The target is the TolB protein from Streptomyces, possibly a single domain of it.

Target sequence: MADIDGSPATRVTHTAGDDLHPTWSPDGKYLAFNRADASGHSRLIRMRLSTLAQTAITASGSHDWAPDWSHGNRIAFSRVDSSGYARLYLVRPDGTGPHRITAARLNDKNPSWSPDGTRLVFTRGGADDGDPEHLFLVRADGTGLTQLTKSDSHDLEADWRP

Starting nanobody, numbered sequentially along the chain: QVQLVESGGGLVQAGGSLRLSCAASGRISIPIVMGWFRQAPGKEREFVAVVIYIGGSIDYAHSVKGRFTISRDNAKNTVYLQMNSLKPEDTAVYYCAVLLIGPSGSLRSYWGQGTQVTVSS

Co-folded model of the target and the binder:
Amino acid sequence: MADIDGSPATRVTHTAGDDLHPTWSPDGKYLAFNRADASGHSRLIRMRLSTLAQTAITASGSHDWAPDWSHGNRIAFSRVDSSGYARLYLVRPDGTGPHRITAARLNDKNPSWSPDGTRLVFTRGGADDGDPEHLFLVRADGTGLTQLTKSDSHDLEADWRP
Amino acid sequence: QVQLVESGGGLVQAGGSLRLSCAASGRISIPIVMGWFRQAPGKEREFVAVVIYIGGSIDYAHSVKGRFTISRDNAKNTVYLQMNSLKPEDTAVYYCAVLLIGPSGSLRSYWGQGTQVTVSS
């Protein structure tokens, strides 16, 4: 049924889930983003802008979202791993070297790199969607975790401010 | 919904010229990329020429550099492909494509129906 539709400017879309949270490579030649499947799981995809060719960065069956591509050519993202919590991970753009950088039993979301690529700001919330969230800072090696806000407000987006 | 309408294809002798046009209509945000791709019989679709809107850069496939020129008219949301010194190996269906961020923040790509270019020897 997807083909009959009325998409005269036809494309193969992932209608069960969207391609979300695009982030540019430092040279502007690529995007990375997360793509949801029908089950609601999500993986990271890299797209070359001149050809629109796409390659998976992370494995099938992972649950990865909100990538941010550093000027140092690493990608930070949130993953719901075997703990059941969203944790911050790093990976190279070619998919090699994925590793976790936060370990709390809390949900770490929407990482954003510092301009020099050495630190990340992110939102940390509790297990439930209604729990308070706070901005945190962490070094790329997982050290130096620091809470930046004391507010019980919902800090939904993290970005750098000098 | 974005619609892409291509025109300007046809039959031309080797050494000739054609100008393709692709107009985007509908609810369109500023594109990330807009440009031309082609698919020859029995081959994979390949990039021909694109405009990457952030930074304004233009890129061409090596096989068409110096012969094809992409241009745009942002007021009309239209890109053009001027194809000069055409060769039989340029024979293909030419597709217009646009990549943009939709209203919900999702990344969307749209493709036209394609227009046939046939270059006879």

All structures and binding outcomes here come from computed predictions of the interface, and none is measured.

## Round 1: Y110E

Problem: The binder's Y110, in CDR3, has no steady contact with the target. What happens when Y110E replaces its ring with an acidic side chain?

Solution: The edit is predicted to be neutral, and the starting design remains the incumbent, the best so far. E110 finds no steady partner either. A salt bridge between binder R108 and target D18 disappears at no evident cost, which suggests that little depends on it.

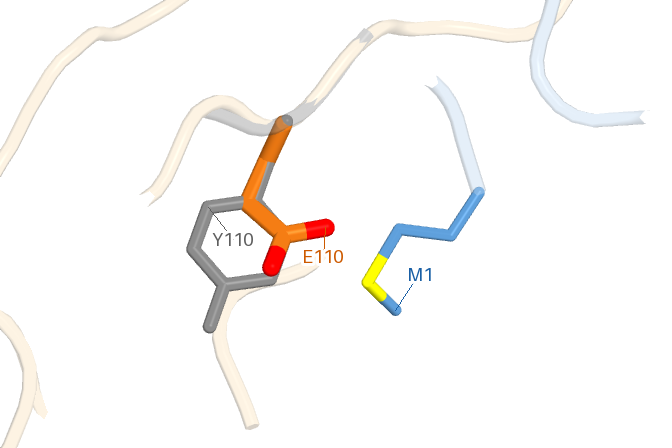
Y110E near target M1, with the old binder laid onto the new pose, the old side chain in gray, the new one in orange and target residues in blue. Each close-up shows one of several predicted models, with close polar atoms joined by dashes; the text follows the consensus of the predictions, so the two can differ.

## Round 2: S109L

Problem: Next door in CDR3, the binder's small, polar S109 also lacks a steady contact. How does the hydrophobic edit S109L fare?

Solution: It brings a predicted gain and joins the incumbent. L109 reaches target L52, a strand residue already met by the binder's framework F37. The longer side chain probably extends this nonpolar patch.

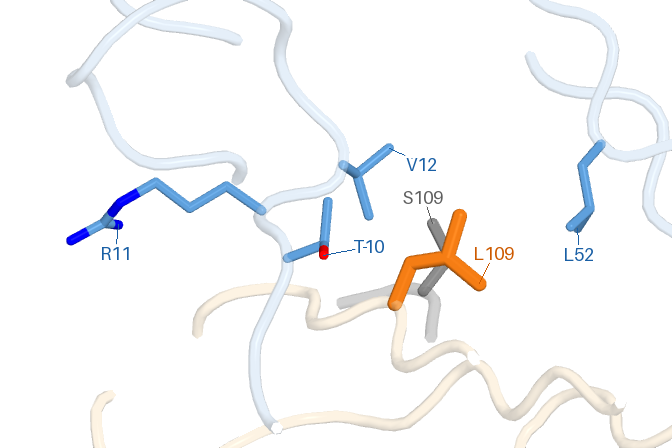
S109L with target T10, R11, V12 and L52.

## Round 3: V33T

Problem: In CDR1, binder V33 rests against L49 in a target loop. What comes of V33T, which keeps the branched shape but exchanges a methyl for a hydroxyl?

Solution: The modelled interaction gets stronger, and T33 is carried forward. It still meets target L49, while binder L109 now also touches target V12. A subtle change in seating may be responsible, but the contacts do not show what the hydroxyl contributes.

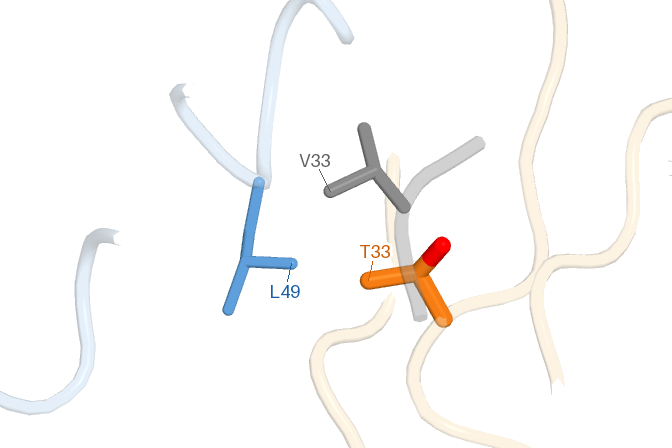
V33T beside target L49.

## Round 4: L99Y+L109R

Problem: In the binder's CDR3, L99 lies against target M47, and L109 against target V12 and L52. What does L99Y+L109R do?

Solution: The pair gives a large predicted loss and is dropped. The binder can no longer be placed with confidence, so no new contacts can be trusted. A bulky ring and a positive charge may each fit poorly among these nonpolar neighbours, but their effects cannot be separated here.

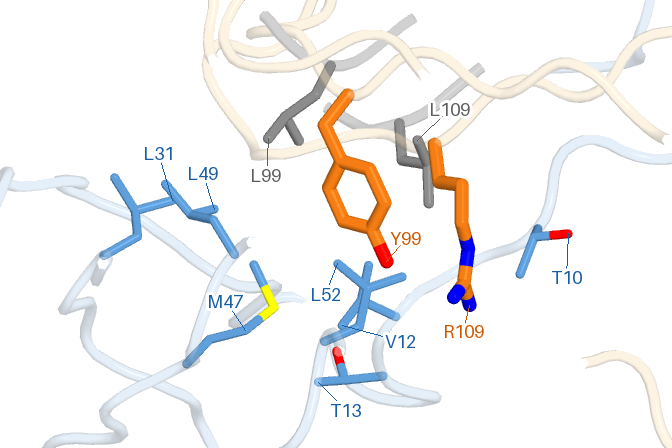
L99Y+L109R with nearby target residues, including V12, L31, M47, L49 and L52.

## Round 5: L99F

Problem: The incumbent still has L99 against the target's strand residue M47. What is the effect of L99F, an aromatic ring without a hydroxyl?

Solution: This edit is predicted to be deleterious, so L99 stays. F99 touches target L31 and L49 as well as M47, yet the wider contact does not pay. A rigid ring may crowd a space that suits leucine, which would also fit the result with tyrosine.

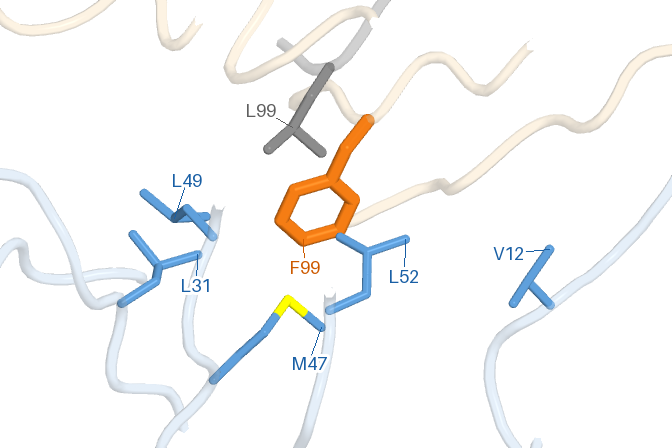
L99F among target V12, L31, M47, L49 and L52.

## Round 6: V50K

Problem: Binder V50, in CDR2, sits against the target's loop residue S50. How does the interface respond to the long, charged side chain of V50K?

Solution: The modelled interaction gets much weaker, and the incumbent is unchanged. No reliable binding pose emerges. Valine probably occupies a close-fitting spot where lysine would lose contact with water without finding an opposite charge.

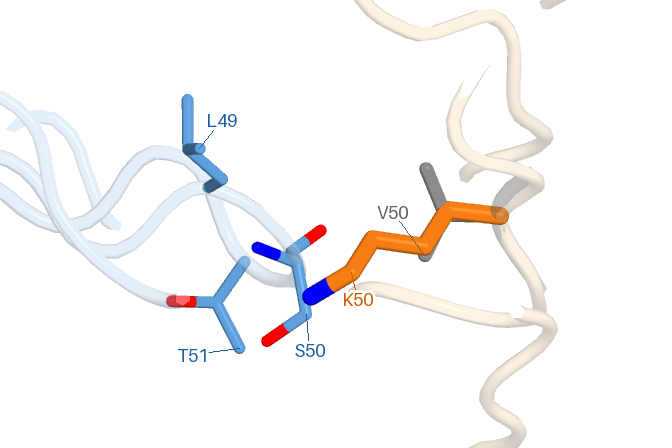
V50K with target L49, S50 and T51, the variant laid onto the earlier design's pose.

## Round 7: I54R

Problem: Further along CDR2, binder I54 leans on target W24. What follows when I54R puts a positive charge there?

Solution: A predicted gain follows, and R54 enters the incumbent. It keeps the contact with target W24. Arginine can lay its flat, charged end against a tryptophan ring while staying partly in water, a plausible reason although no new partner appears.

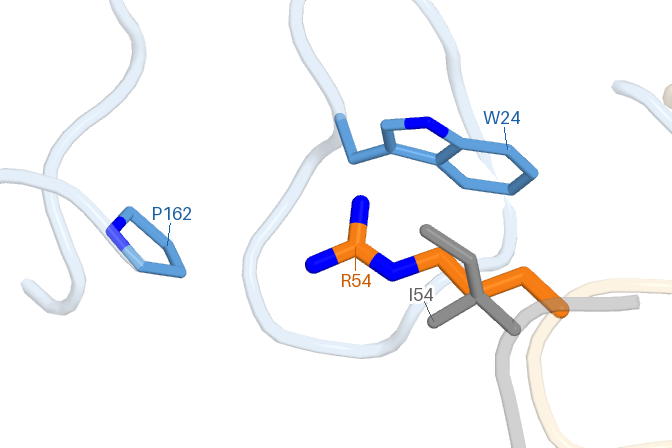
I54R with target W24 and P162.

## Round 8: D59F

Problem: The binder's D59, in CDR2, only grazes target S50. How does the large, nonpolar ring of D59F fare in its place?

Solution: The edit is predicted to be very harmful and is set aside. F59 does settle against target S50, but the binder shifts and its T33 loses target L49. The ring seems to make room for itself at the expense of existing packing.

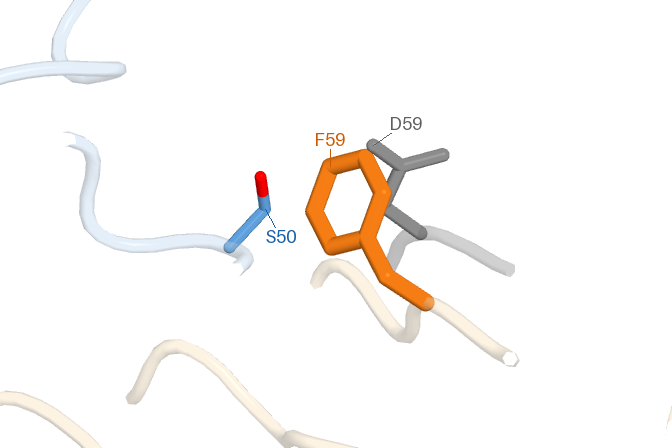
D59F beside target S50.

## Round 9: R108Y

Problem: In the incumbent, R108 of CDR3 makes only glancing contact with target T10 and V12. What does R108Y change?

Solution: The result is a large predicted loss, so R108 is retained. Y108 lies against target R11, and the contacts do not explain so steep a drop. Arginine's charge may matter near acidic target residues such as D18, even without a steady salt bridge.

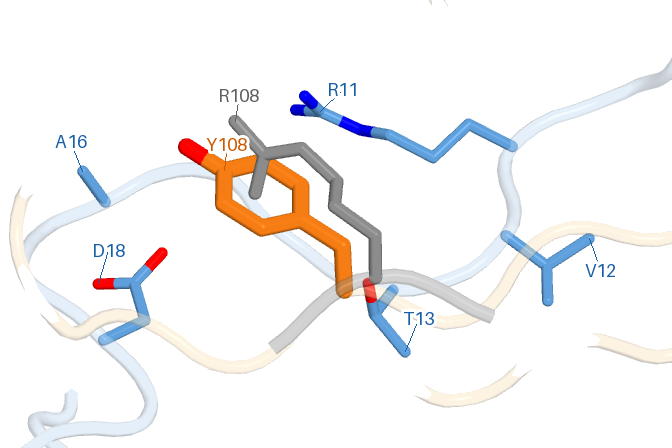
R108Y with target R11, V12, T13, A16 and D18.

## Round 10: I52Y+G55I

Problem: In CDR2, binder I52 touches target W24 and L49, while binder G55 has no steady contact. What happens when I52Y+G55I enlarges both?

Solution: Together the edits are predicted to be beneficial, and both pass into the incumbent. Y52 meets target K29 and L49, I55 covers target G28 and K29, and binder D59 gains a salt bridge with that same K29. The new side chains may shelter the lysine's hydrocarbon stem while the aspartate pairs with its tip. Neither edit can be credited alone.

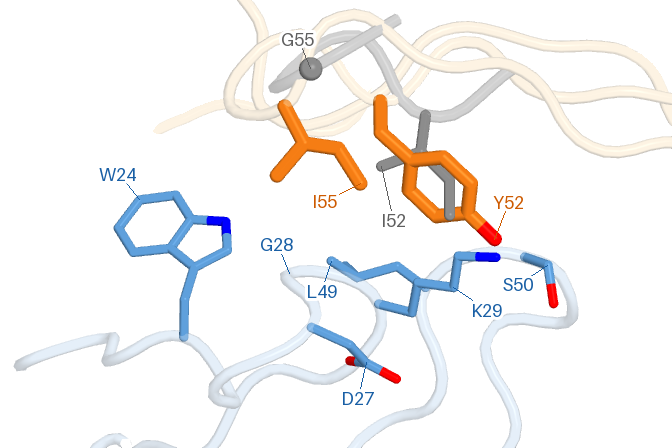
I52Y+G55I with target W24, D27, G28, K29, L49 and S50.

## Round 11: V50N

Problem: Binder V50 still rests on target S50. What is the outcome of V50N, which is polar but uncharged and shorter than lysine?

Solution: A large predicted loss leaves V50 in the incumbent. N50 forms a hydrogen bond to the backbone of target L49, but the pose moves, and target K29 loses both its packing with binder I55 and its salt bridge with binder D59. Taken with the lysine result, this suggests that a compact, nonpolar residue here keeps CDR2 seated.

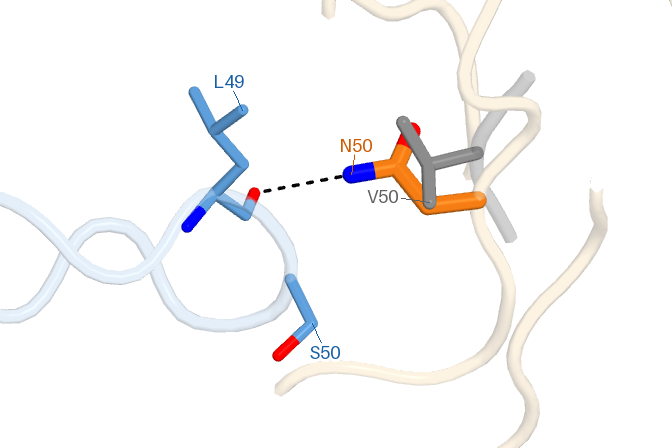
V50N with target L49 and S50.

## Round 12: S106H

Problem: In CDR3, binder S106 brushes target D19 and L20. What difference does the larger ring of S106H make?

Solution: The modelled interaction is about as strong as before, and the incumbent keeps S106. H106 lies against target D18 and L20. This spot is probably open enough to admit a ring without burying much of it.

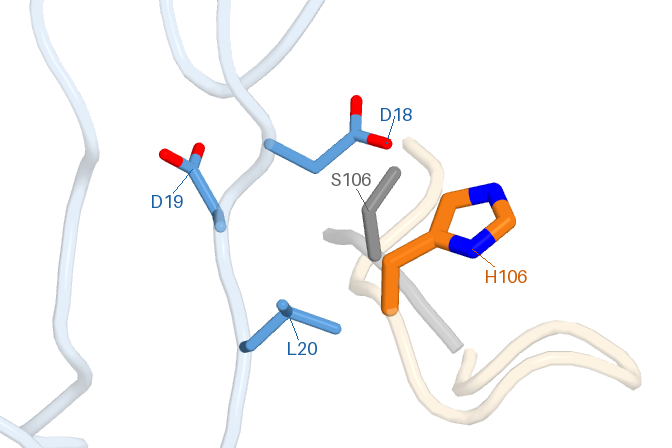
S106H with target D18, D19 and L20.

## Round 13: I32W

Problem: The binder's I32, in CDR1, nestles among target W24, L31 and L49. How does I32W, with its much bigger hydrophobic side chain, perform?

Solution: It is predicted to be strongly deleterious and is not kept. The model offers no dependable placement for the binder. Isoleucine likely fills this hollow already, leaving too little room for tryptophan.

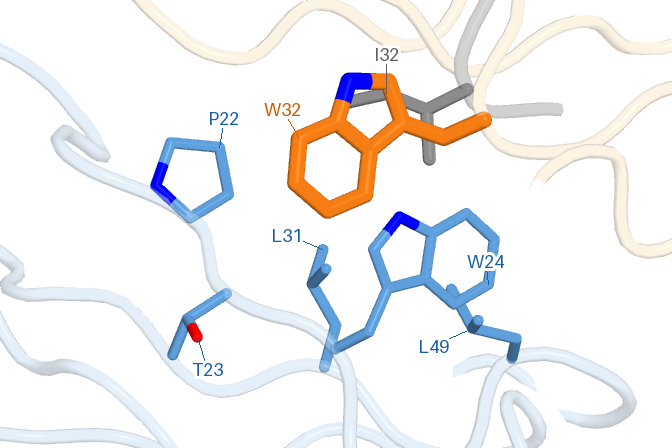
I32W with target P22, T23, W24, L31 and L49.

## Round 14: Y110F

Problem: Binder Y110 remains without a steady partner on the target. What does removing its hydroxyl with Y110F do?

Solution: The edit is predicted to be harmless but brings no advantage, so Y110 stays. F110 picks up a contact with target V12, probably too peripheral to matter.

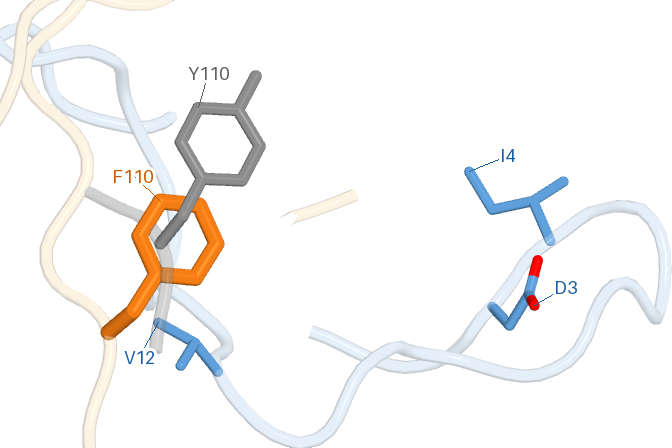
Y110F with target D3, I4 and V12.

## Round 15: Y110N

Problem: What if Y110N replaces the same unengaged binder tyrosine with a small amide?

Solution: There is no clear predicted gain or loss, and the incumbent stands. N110 just skims target T10, and binder L109 regains a contact with target V12 that comes and goes between designs. With acidic, aromatic and amide replacements all faring alike, position 110 appears to contribute little.

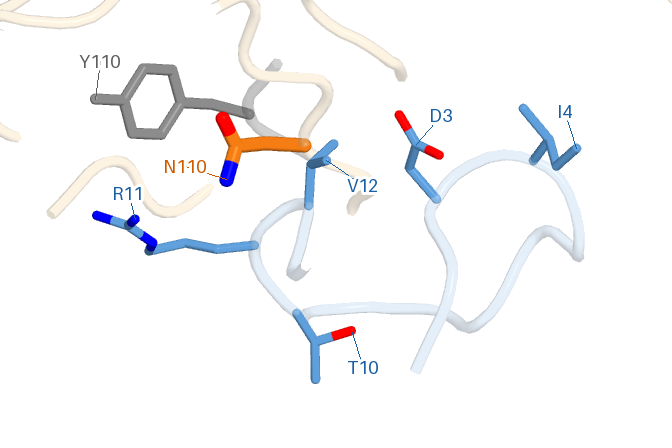
Y110N with target D3, I4, T10, R11 and V12.

## Round 16: I32V

Problem: Binder I32 contacts target W24, L31 and L49. What happens when I32V shortens it by one carbon?

Solution: The change is predicted to be neutral, and I32 is kept. V32 holds on to target W24 and L49 but no longer reaches L31. The hollow seems to tolerate slight underfilling far better than the bulk of tryptophan.

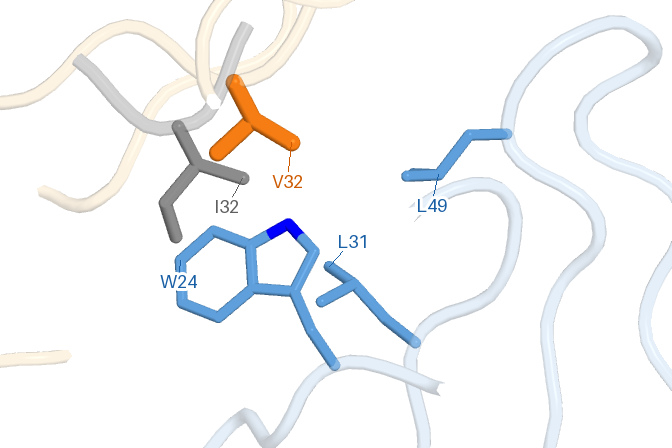
I32V with target W24, L31 and L49.

## The overall best design

The best design is the incumbent from round 10, carrying V33T+I52Y+I54R+G55I+S109L. Its modelled interaction is much stronger than that of the starting nanobody, and its interface is predicted with confidence.

Final sequence: QVQLVESGGGLVQAGGSLRLSCAASGRISIPITMGWFRQAPGKEREFVAVVYYRIGSIDYAHSVKGRFTISRDNAKNTVYLQMNSLKPEDTAVYYCAVLLIGPSGSLRLYWGQGTQVTVSS

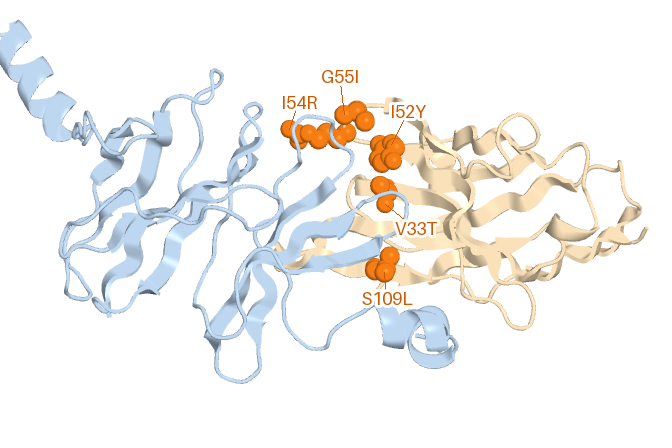
The whole final complex, with the target in pale blue, the binder in pale orange and the side chains that differ from the start as orange spheres.

## What this target wants

The predictions favor closely fitted packing around target W24, L31 and L49 to L52. On the binder, that means isoleucine or valine at 32, threonine at 33, valine at 50 and leucine at 109. Leucine also fares better than phenylalanine at 99, although it has no steady contact in the final model.

In CDR2, they favor arginine at 54 against target W24, and Y52 with I55 around target K29, whose charge pairs with binder D59.

Other contacts are present in both the starting and final models but are untested by edits. Binder F37 and F47 cover target S50 to L52, and I101 meets target P22. Binder L107 lies on target L31 and F33 and forms a backbone hydrogen bond with target D19.

The predictions argue against tryptophan at binder position 32, lysine or asparagine at 50, phenylalanine at 59 or 99, tyrosine at 108, and the pair L99Y+L109R. Positions 106 and 110 tolerate the edits tried without a predicted gain. Overall, the models favor contacts that add to the existing fit over those that displace it.